# Editing a minibinder against a DUF4268 protein

The starting design was a 70-residue minibinder set against a DUF4268 domain-containing protein from Chloroflexota.

Target: MRCSEFMRALPDTVERYLPPERRHLHHRVWTFGCQLYEENPRLHYEIVRTSLRFGDRLELGLHFESRSPRVNQALLAFFQAHLVEIKATLGPGFEAEPWDRGWTKVYETVPLEPYNRDFLERVGRRMAEIIIVLHPMFITACQSL

Starting binder: MPRPTEEEAEAFLLLEINESEEFDGPVVSVTIDAASDPDPDFRTYTVTVEDEDGTVSEPEDIEVKMPMMR

Predicted starting complex, target first:
């Protein structure tokens, strides 16, 4: 399937692997990516192709793209303090770092595969696992602001 | 960050389109026919593409997240 078709199918695919109490996320889909969020669309989970320069990986993560660099850094610091636990639960490939113009993120990358049903299911399942682990931490981090 | 020039946007879209399998076969050129900003974080380009055989597409909308660099 096209990348755009894959990204459009992701919200429903992720939702099927989420517990019922997490099946309320809003989404924003564009040609090359997908975002899932609860309240603030700038604090969202994202699935997106990485840099074209090294162009064979998909990013799955939690992005802090608010207009306040202070808020983005505070959220990053919370997740950095728990990064050993995150790696133990979700895998050693998880990172927590700044990335662009005051934005910060907690993410992994996976090898890009052909956009097909099997890859869609694996990415959707993996994103749901990431949400299940990170979202309680995200709620706690937001209360500490 | 300032908005990309049309030339910068066409170069970015050419690479993304070919990597994303949005069209059948390799695209050799992208022409921006129109642009709009549906919200502050996204931009929609209406594009026409040409493939290696010289076939020109119908106009298609391609949406990108801003800024274009990742």
């Amino acid at each position: 399937m096209r990348c755009s078709e894959f990204m459009r199918a992701l919200p429903d695919t992720v939702e099927r692997y989420l517990p019922p109490e997490r099946r309320h996320l809003h989404h924003r889909v564009w040609t090359f990516g997908c975002q899932l969020y609860e309240e603030n669309p700038r604090l969202h989970y994202e699935i997106v192709r990485t840099s074209l320069r090294f162009g064979d990986r998909l990013e799955l993560g939690l992005h802090f793209e608010s207009r306040s660099p202070r808020v983005n850094q505070a959220l990053l610091a919370f997740f950095q303090a728990h990064l050993v636990e995150i790696k133990a639960t979700l895998g050693p490939g998880f990172e927590a770092e700044p990335w662009d113009r005051g934005w910060t993120k907690v993410y992994e990358t996976v090898p890009l595969e052909p956009y097909n049903r099997d890859f869609l299911e694996r990415v959707g399942r993996r994103m749901a696992e990431i949400i299940i682990v990170l979202h309680p931490m995200f709620i706690t981090a937001c209360q500490s602001l | 960050m300032p908005r990309p020039t049309e030339e910068e946007a066409e170069a970015f879209l050419l690479l993304e389109i070919n990597e994303s399998e949005e069209f059948d076969g390799p695209v050799v050129s992208v022409t921006i026919d129109a642009a709009s900003d549906p919200d502050p974080d996204f931009r929609t380009y209406t594009v026409t593409v040409e493939d290696e055989d010289g076939t020109v597409s119908e106009p298609e909308d391609i949406e990108v997240k801003m800024p274009m660099m990742r």

The binder's third strand ran along target Trp30, Thr31 and Phe32. Its first helix met target Phe32, Arg49 and Leu52, the following loop reached the target's N-terminus, and its tail lay near target Trp99 and Trp103. Nothing was measured experimentally: all structures and binding outcomes here were computed.

## 1. Glu21Pro

Following Glu21Pro, the target was predicted to be bound better than by the starting design. The loop glutamate had only grazed the target. Proline rested against target Tyr115 and took over binder Ser20's backbone hydrogen bond with target Cys3, perhaps by stiffening the loop. This mutant became the running best.

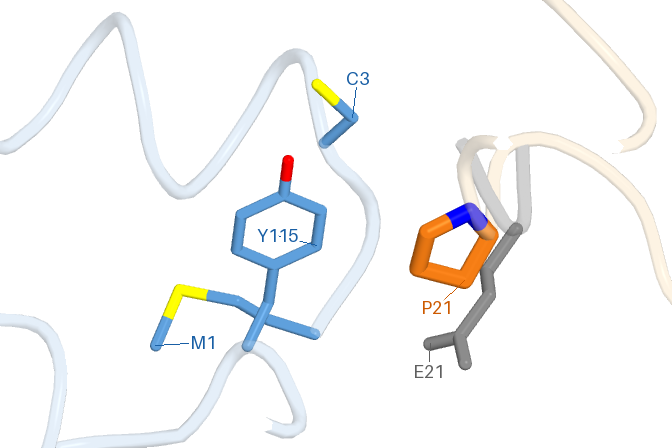
Glu21Pro, with the old side chain gray, the new one orange, and target Met1, Cys3 and Tyr115 blue. Only one of the repeated predictions is pictured each time, with dashes for its possible hydrogen bonds; the text counts only contacts that most of the models share.

## 2. Glu63Phe

The Glu63Phe mutant's modelled interaction lost strength against the running best. This strand position kept its backbone bonds to target Thr31 and gained contact with target Val29, but gave up a salt bridge to target Arg28. Extra packing apparently could not replace the charge pair.

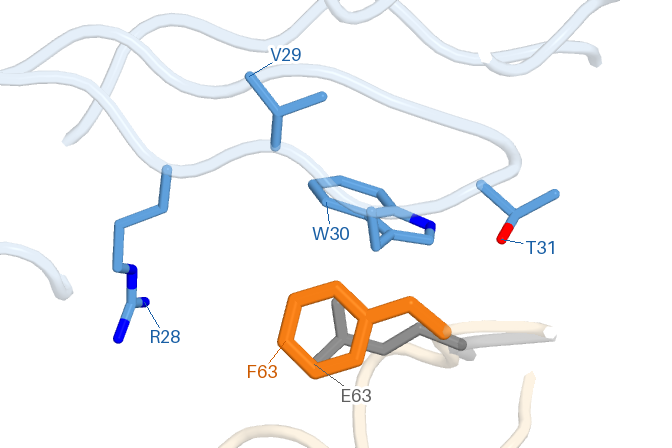
Glu63Phe beside target Arg28, Val29, Trp30 and Thr31.

## 3. Leu13Ile/Met69Tyr

With Leu13Ile/Met69Tyr, predicted binding was badly compromised. Neither the helix position nor the tail position held a steady target contact before or after. Binder Glu19 left target Leu52, but that hardly explained so large a drop.

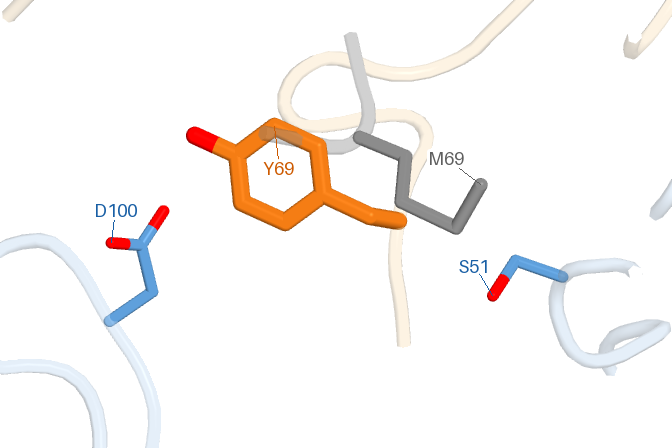
Met69Tyr with target Ser51 and Asp100.

## 4. Val64Leu

Val64Leu was expected to make binding much weaker. Both side chains lay against target Phe32, so the contacts offered no explanation. Possibly the smaller, beta-branched valine suited the third strand better.

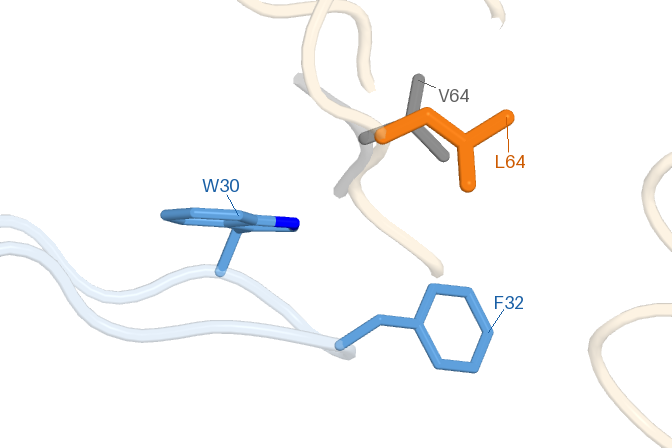
Val64Leu beside target Trp30 and Phe32.

## 5. Glu22Met/Glu63Ser

After Glu22Met/Glu63Ser, computed binding fell far below the running best. In the loop, Glu22 had paired with target Arg2 and hydrogen-bonded to target Cys3 and Ser4; methionine merely leaned on target Thr31 and Phe32. Binder Ser63 kept the strand's backbone bonds but lacked the bridge to target Arg28. Either loss could have contributed.

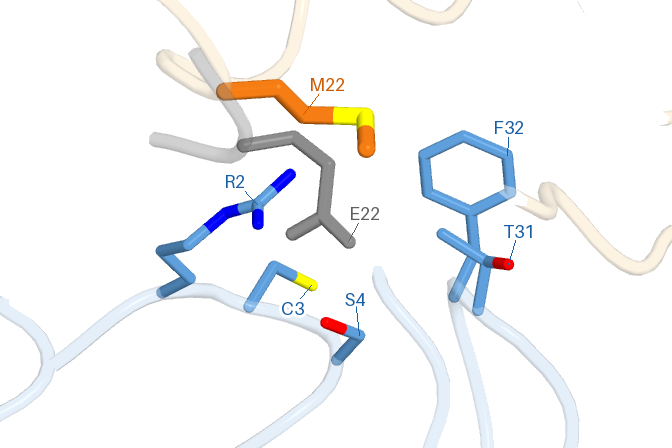
Glu22Met with target Arg2, Cys3, Ser4, Thr31 and Phe32.

## 6. Glu63Leu/Lys65Leu

The Glu63Leu/Lys65Leu mutant lost much of the running best's predicted strength. On the strand, Glu63 had bridged to target Arg28, and Lys65 to target Glu46 and Glu65. Leucine cannot form such pairs, a plausible cause, though the mutant could not be placed reliably enough to read new contacts.

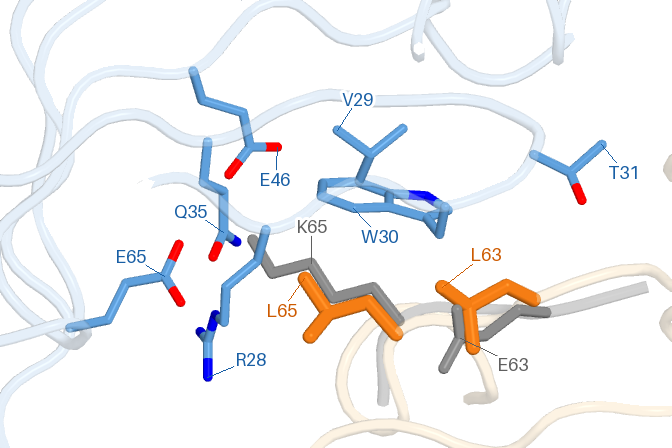
Glu63Leu/Lys65Leu with target Arg28, Trp30, Glu46 and Glu65.

## 7. Glu22Asp

With Glu22Asp, modelled binding was severely impaired. Aspartate kept the salt bridge to target Arg2 but lost the hydrogen bonds to target Ser4, while binder Pro21 lost its bond to target Cys3. Charge alone seemed insufficient: glutamate's extra methylene probably let it engage the start of the target helix fully.

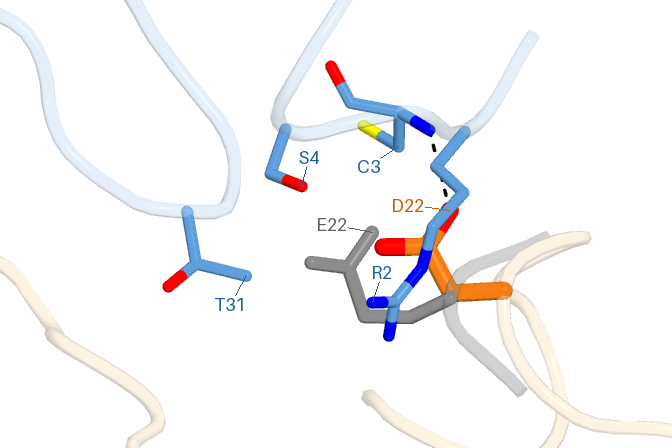
Glu22Asp beside target Arg2, Cys3, Ser4 and Thr31.

## 8. Pro67Lys

There was reason to expect weaker binding from Pro67Lys. The tail proline had touched target Arg101 and Trp103; lysine instead met target Trp99, Asp100 and Trp103. Its new salt bridge to Asp100 may not have repaid the cost of confining a long, flexible side chain.

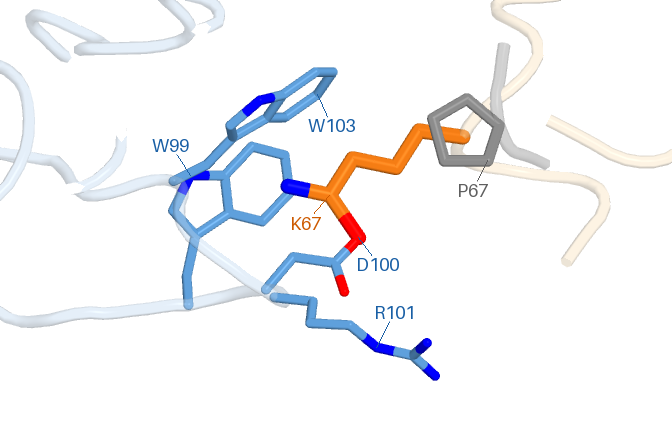
Pro67Lys among target Trp99, Asp100, Arg101 and Trp103.

## 9. Ser20Tyr/Pro38Tyr

Following Ser20Tyr/Pro38Tyr, the target was predicted to be held far less well. Loop residue 20 moved from target Cys3 and Phe32 to Arg49, and binder Glu16 also lost target Phe32. Tyr38, in another binder loop, found no lasting partner. Bulk at position 20 may have shifted the binder, but neither edit was tested alone.

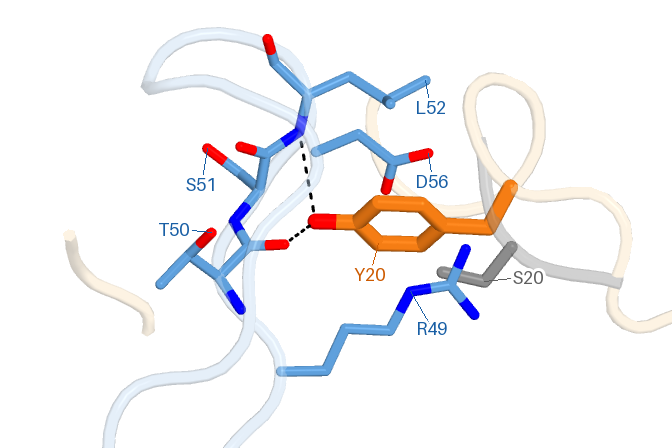
Ser20Tyr with target Arg49, Leu52 and Asp56, the old binder overlaid on the new pose.

## 10. Pro67Ala

The Pro67Ala mutant's computed interaction gained strength over the running best. Alanine settled against target Trp99 and Asp100 rather than Arg101 and Trp103. Binder Glu16 and Ser20 gained hydrogen bonds to target Leu52 and Arg49, respectively, although binder Glu63 lost a backbone bond to target Thr31. A small, less constrained residue perhaps let the binder reseat. The edit was carried forward.

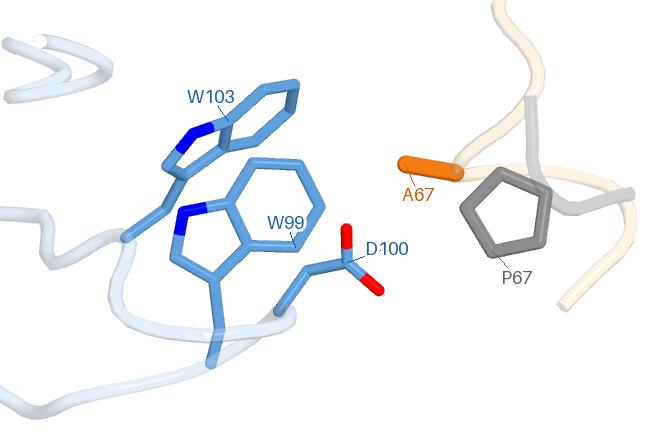
Pro67Ala with target Trp99, Asp100 and Trp103, the old binder overlaid on the new pose.

## 11. Ser20Gly

With Ser20Gly, predicted binding was essentially untouched. Serine had hydrogen-bonded to target Arg49 and Tyr115, whereas glycine only brushed them. Those bonds may have been worth little, or glycine's flexibility compensated. The running best retained serine.

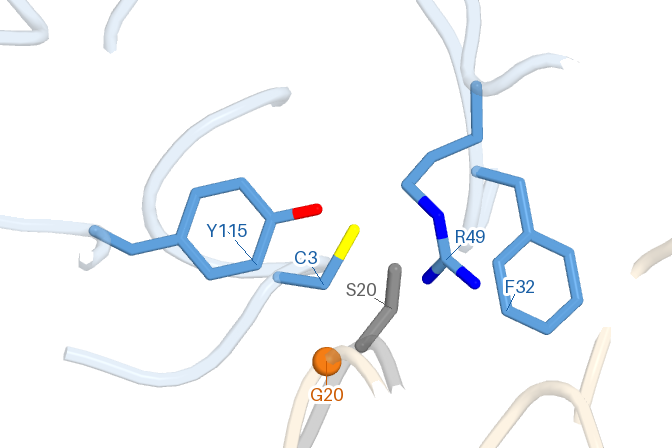
Ser20Gly near target Cys3, Phe32, Arg49 and Tyr115.

## 12. Ser20Thr/Pro40Glu

Ser20Thr/Pro40Glu was expected to weaken binding. Threonine still touched target Cys3 and Phe32 but lacked serine's hydrogen bonds, while loop residue Glu40 gained bridges to target Arg42 and Arg67. Since glycine had shed the same bonds harmlessly, threonine's branching or the lost pairing of binder Asp39 with target Arg28 seemed likelier causes.

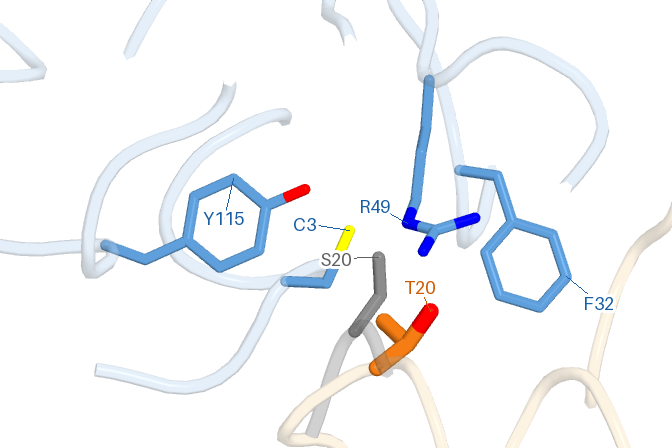
Ser20Thr near target Cys3, Phe32, Arg49 and Tyr115.

## 13. Asp41Leu/Glu60Leu

After Asp41Leu/Glu60Leu, modelled binding was far poorer than in the running best. Loop residue 41 stayed against target Arg42 and Trp103 but lost its salt bridge to the arginine. Strand residue 60 lost its bridge to target Arg2 and found no replacement. Removing these acids probably hurt, though their shares could not be separated.

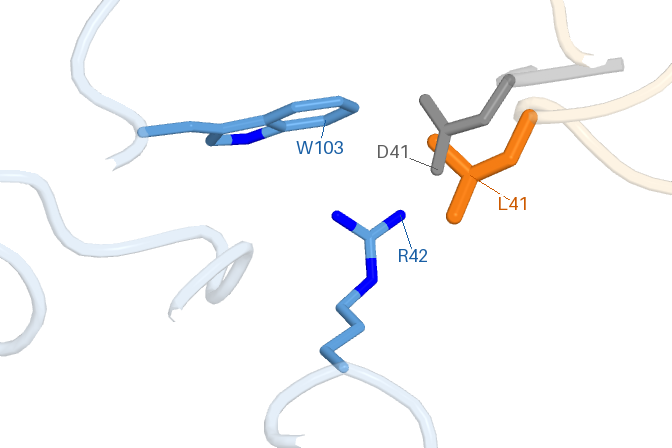
Asp41Leu beside target Arg42 and Trp103.

## 14. Ile17Leu/Met68Gln

The Ile17Leu/Met68Gln mutant gained predicted strength over the running best. In the helix, leucine pressed against target Phe32, which isoleucine had scarcely reached. In the tail, methionine had touched target Phe32 and Ser51; glutamine met target Val48 and hydrogen-bonded to target Trp30 and the Arg49 backbone. Either the packing or the amide's bonds could have helped, and both edits were kept.

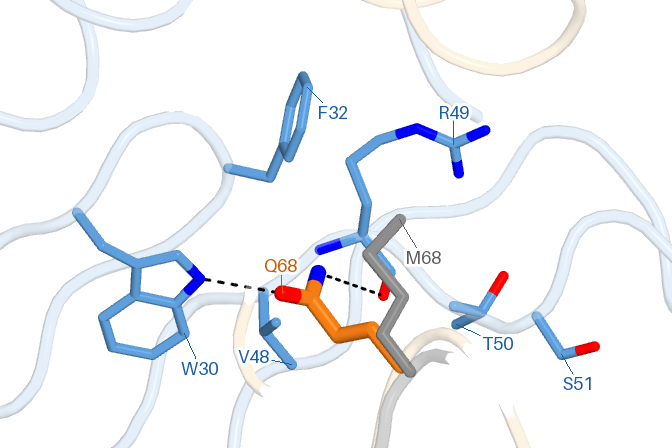
Met68Gln with target Trp30, Phe32, Val48, Arg49 and Ser51.

## 15. Ala67Trp

With Ala67Trp, computed binding was compromised. Tryptophan kept alanine's contacts with target Trp99 and Asp100 and added Val48, but binder Leu13 and Glu16 lost packing against target Phe32 and Arg49, respectively. Bulk in the tail may have nudged the helix away.

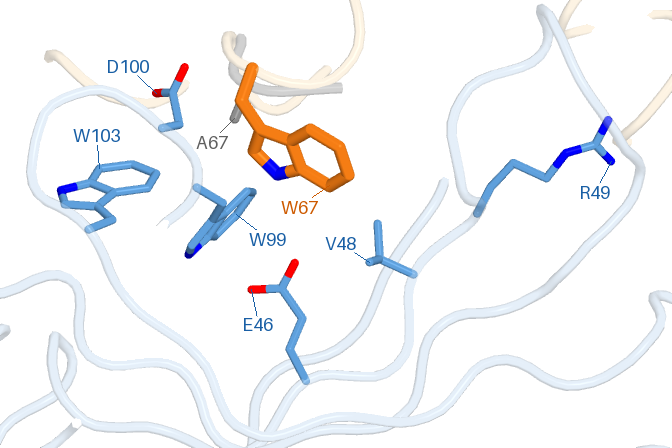
Ala67Trp among target Val48, Trp99, Asp100 and Trp103.

## 16. Leu17Phe/Glu60Arg

Leu17Phe/Glu60Arg was expected to make binding neither stronger nor weaker. Phenylalanine maintained contact with target Phe32, while arginine replaced the bridge to target Arg2 with a nearby like charge. That bridge therefore looked dispensable, unless phenylalanine offset its loss. Neither edit was kept.

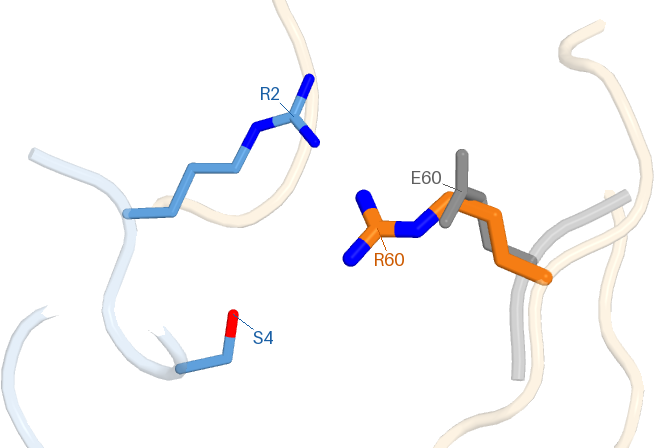
Glu60Arg near target Arg2 and Ser4.

## 17. Lys65Ile

Following Lys65Ile, the target was predicted to be bound far worse. Lysine had lain against target Trp30 and Trp103 while pairing with target Glu46 and Glu65. As with the earlier mutant carrying leucine here, no dependable binding arrangement emerged, suggesting that this strand position needed lysine's charge and reach.

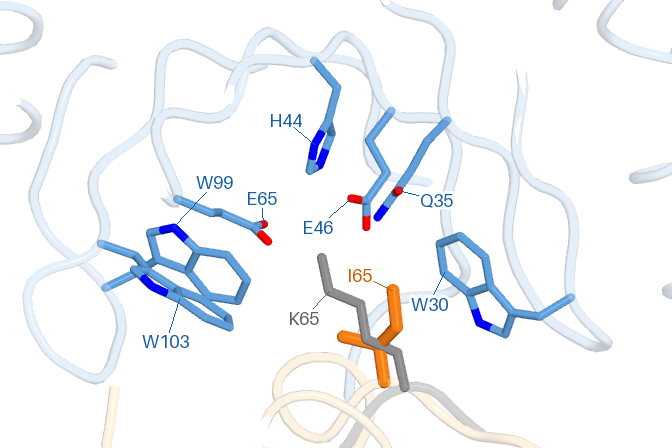
Lys65Ile with target Trp30, Glu46, Glu65 and Trp103.

## What this target wanted

The best design carried Ile17Leu/Glu21Pro/Pro67Ala/Met68Gln. It was predicted to bind far better than the starting design, with a confidently modelled interface.

Final binder: MPRPTEEEAEAFLLLELNESPEFDGPVVSVTIDAASDPDPDFRTYTVTVEDEDGTVSEPEDIEVKMAQMR

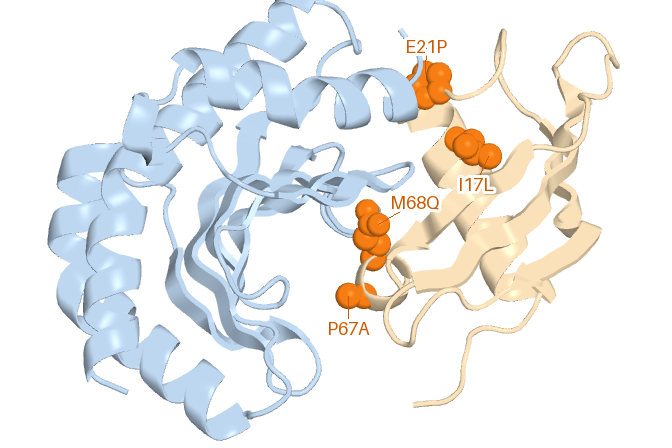
The final complex, with the target pale blue, the binder pale orange and the changed side chains as orange spheres.

The predictions favored a binder strand paired with target Thr31, carrying Glu63 toward target Arg28, compact Val64 against target Phe32, and Lys65 toward target Glu46 and Glu65. At the target's N-terminus, they preferred a binder loop with Pro21 and the full length of Glu22. Alanine did best among the residues tried at binder position 67. Binder Leu17 and Gln68 were favored as a pair, offering hydrophobic contact with target Phe32 and hydrogen bonds around target Trp30.

The predictions argued against long or bulky side chains at binder position 67, shortening Glu22, and trading Glu63 or Lys65 for hydrophobic residues. More tentatively, because the losses came from paired edits, they favored keeping binder position 20 small and position 41 acidic.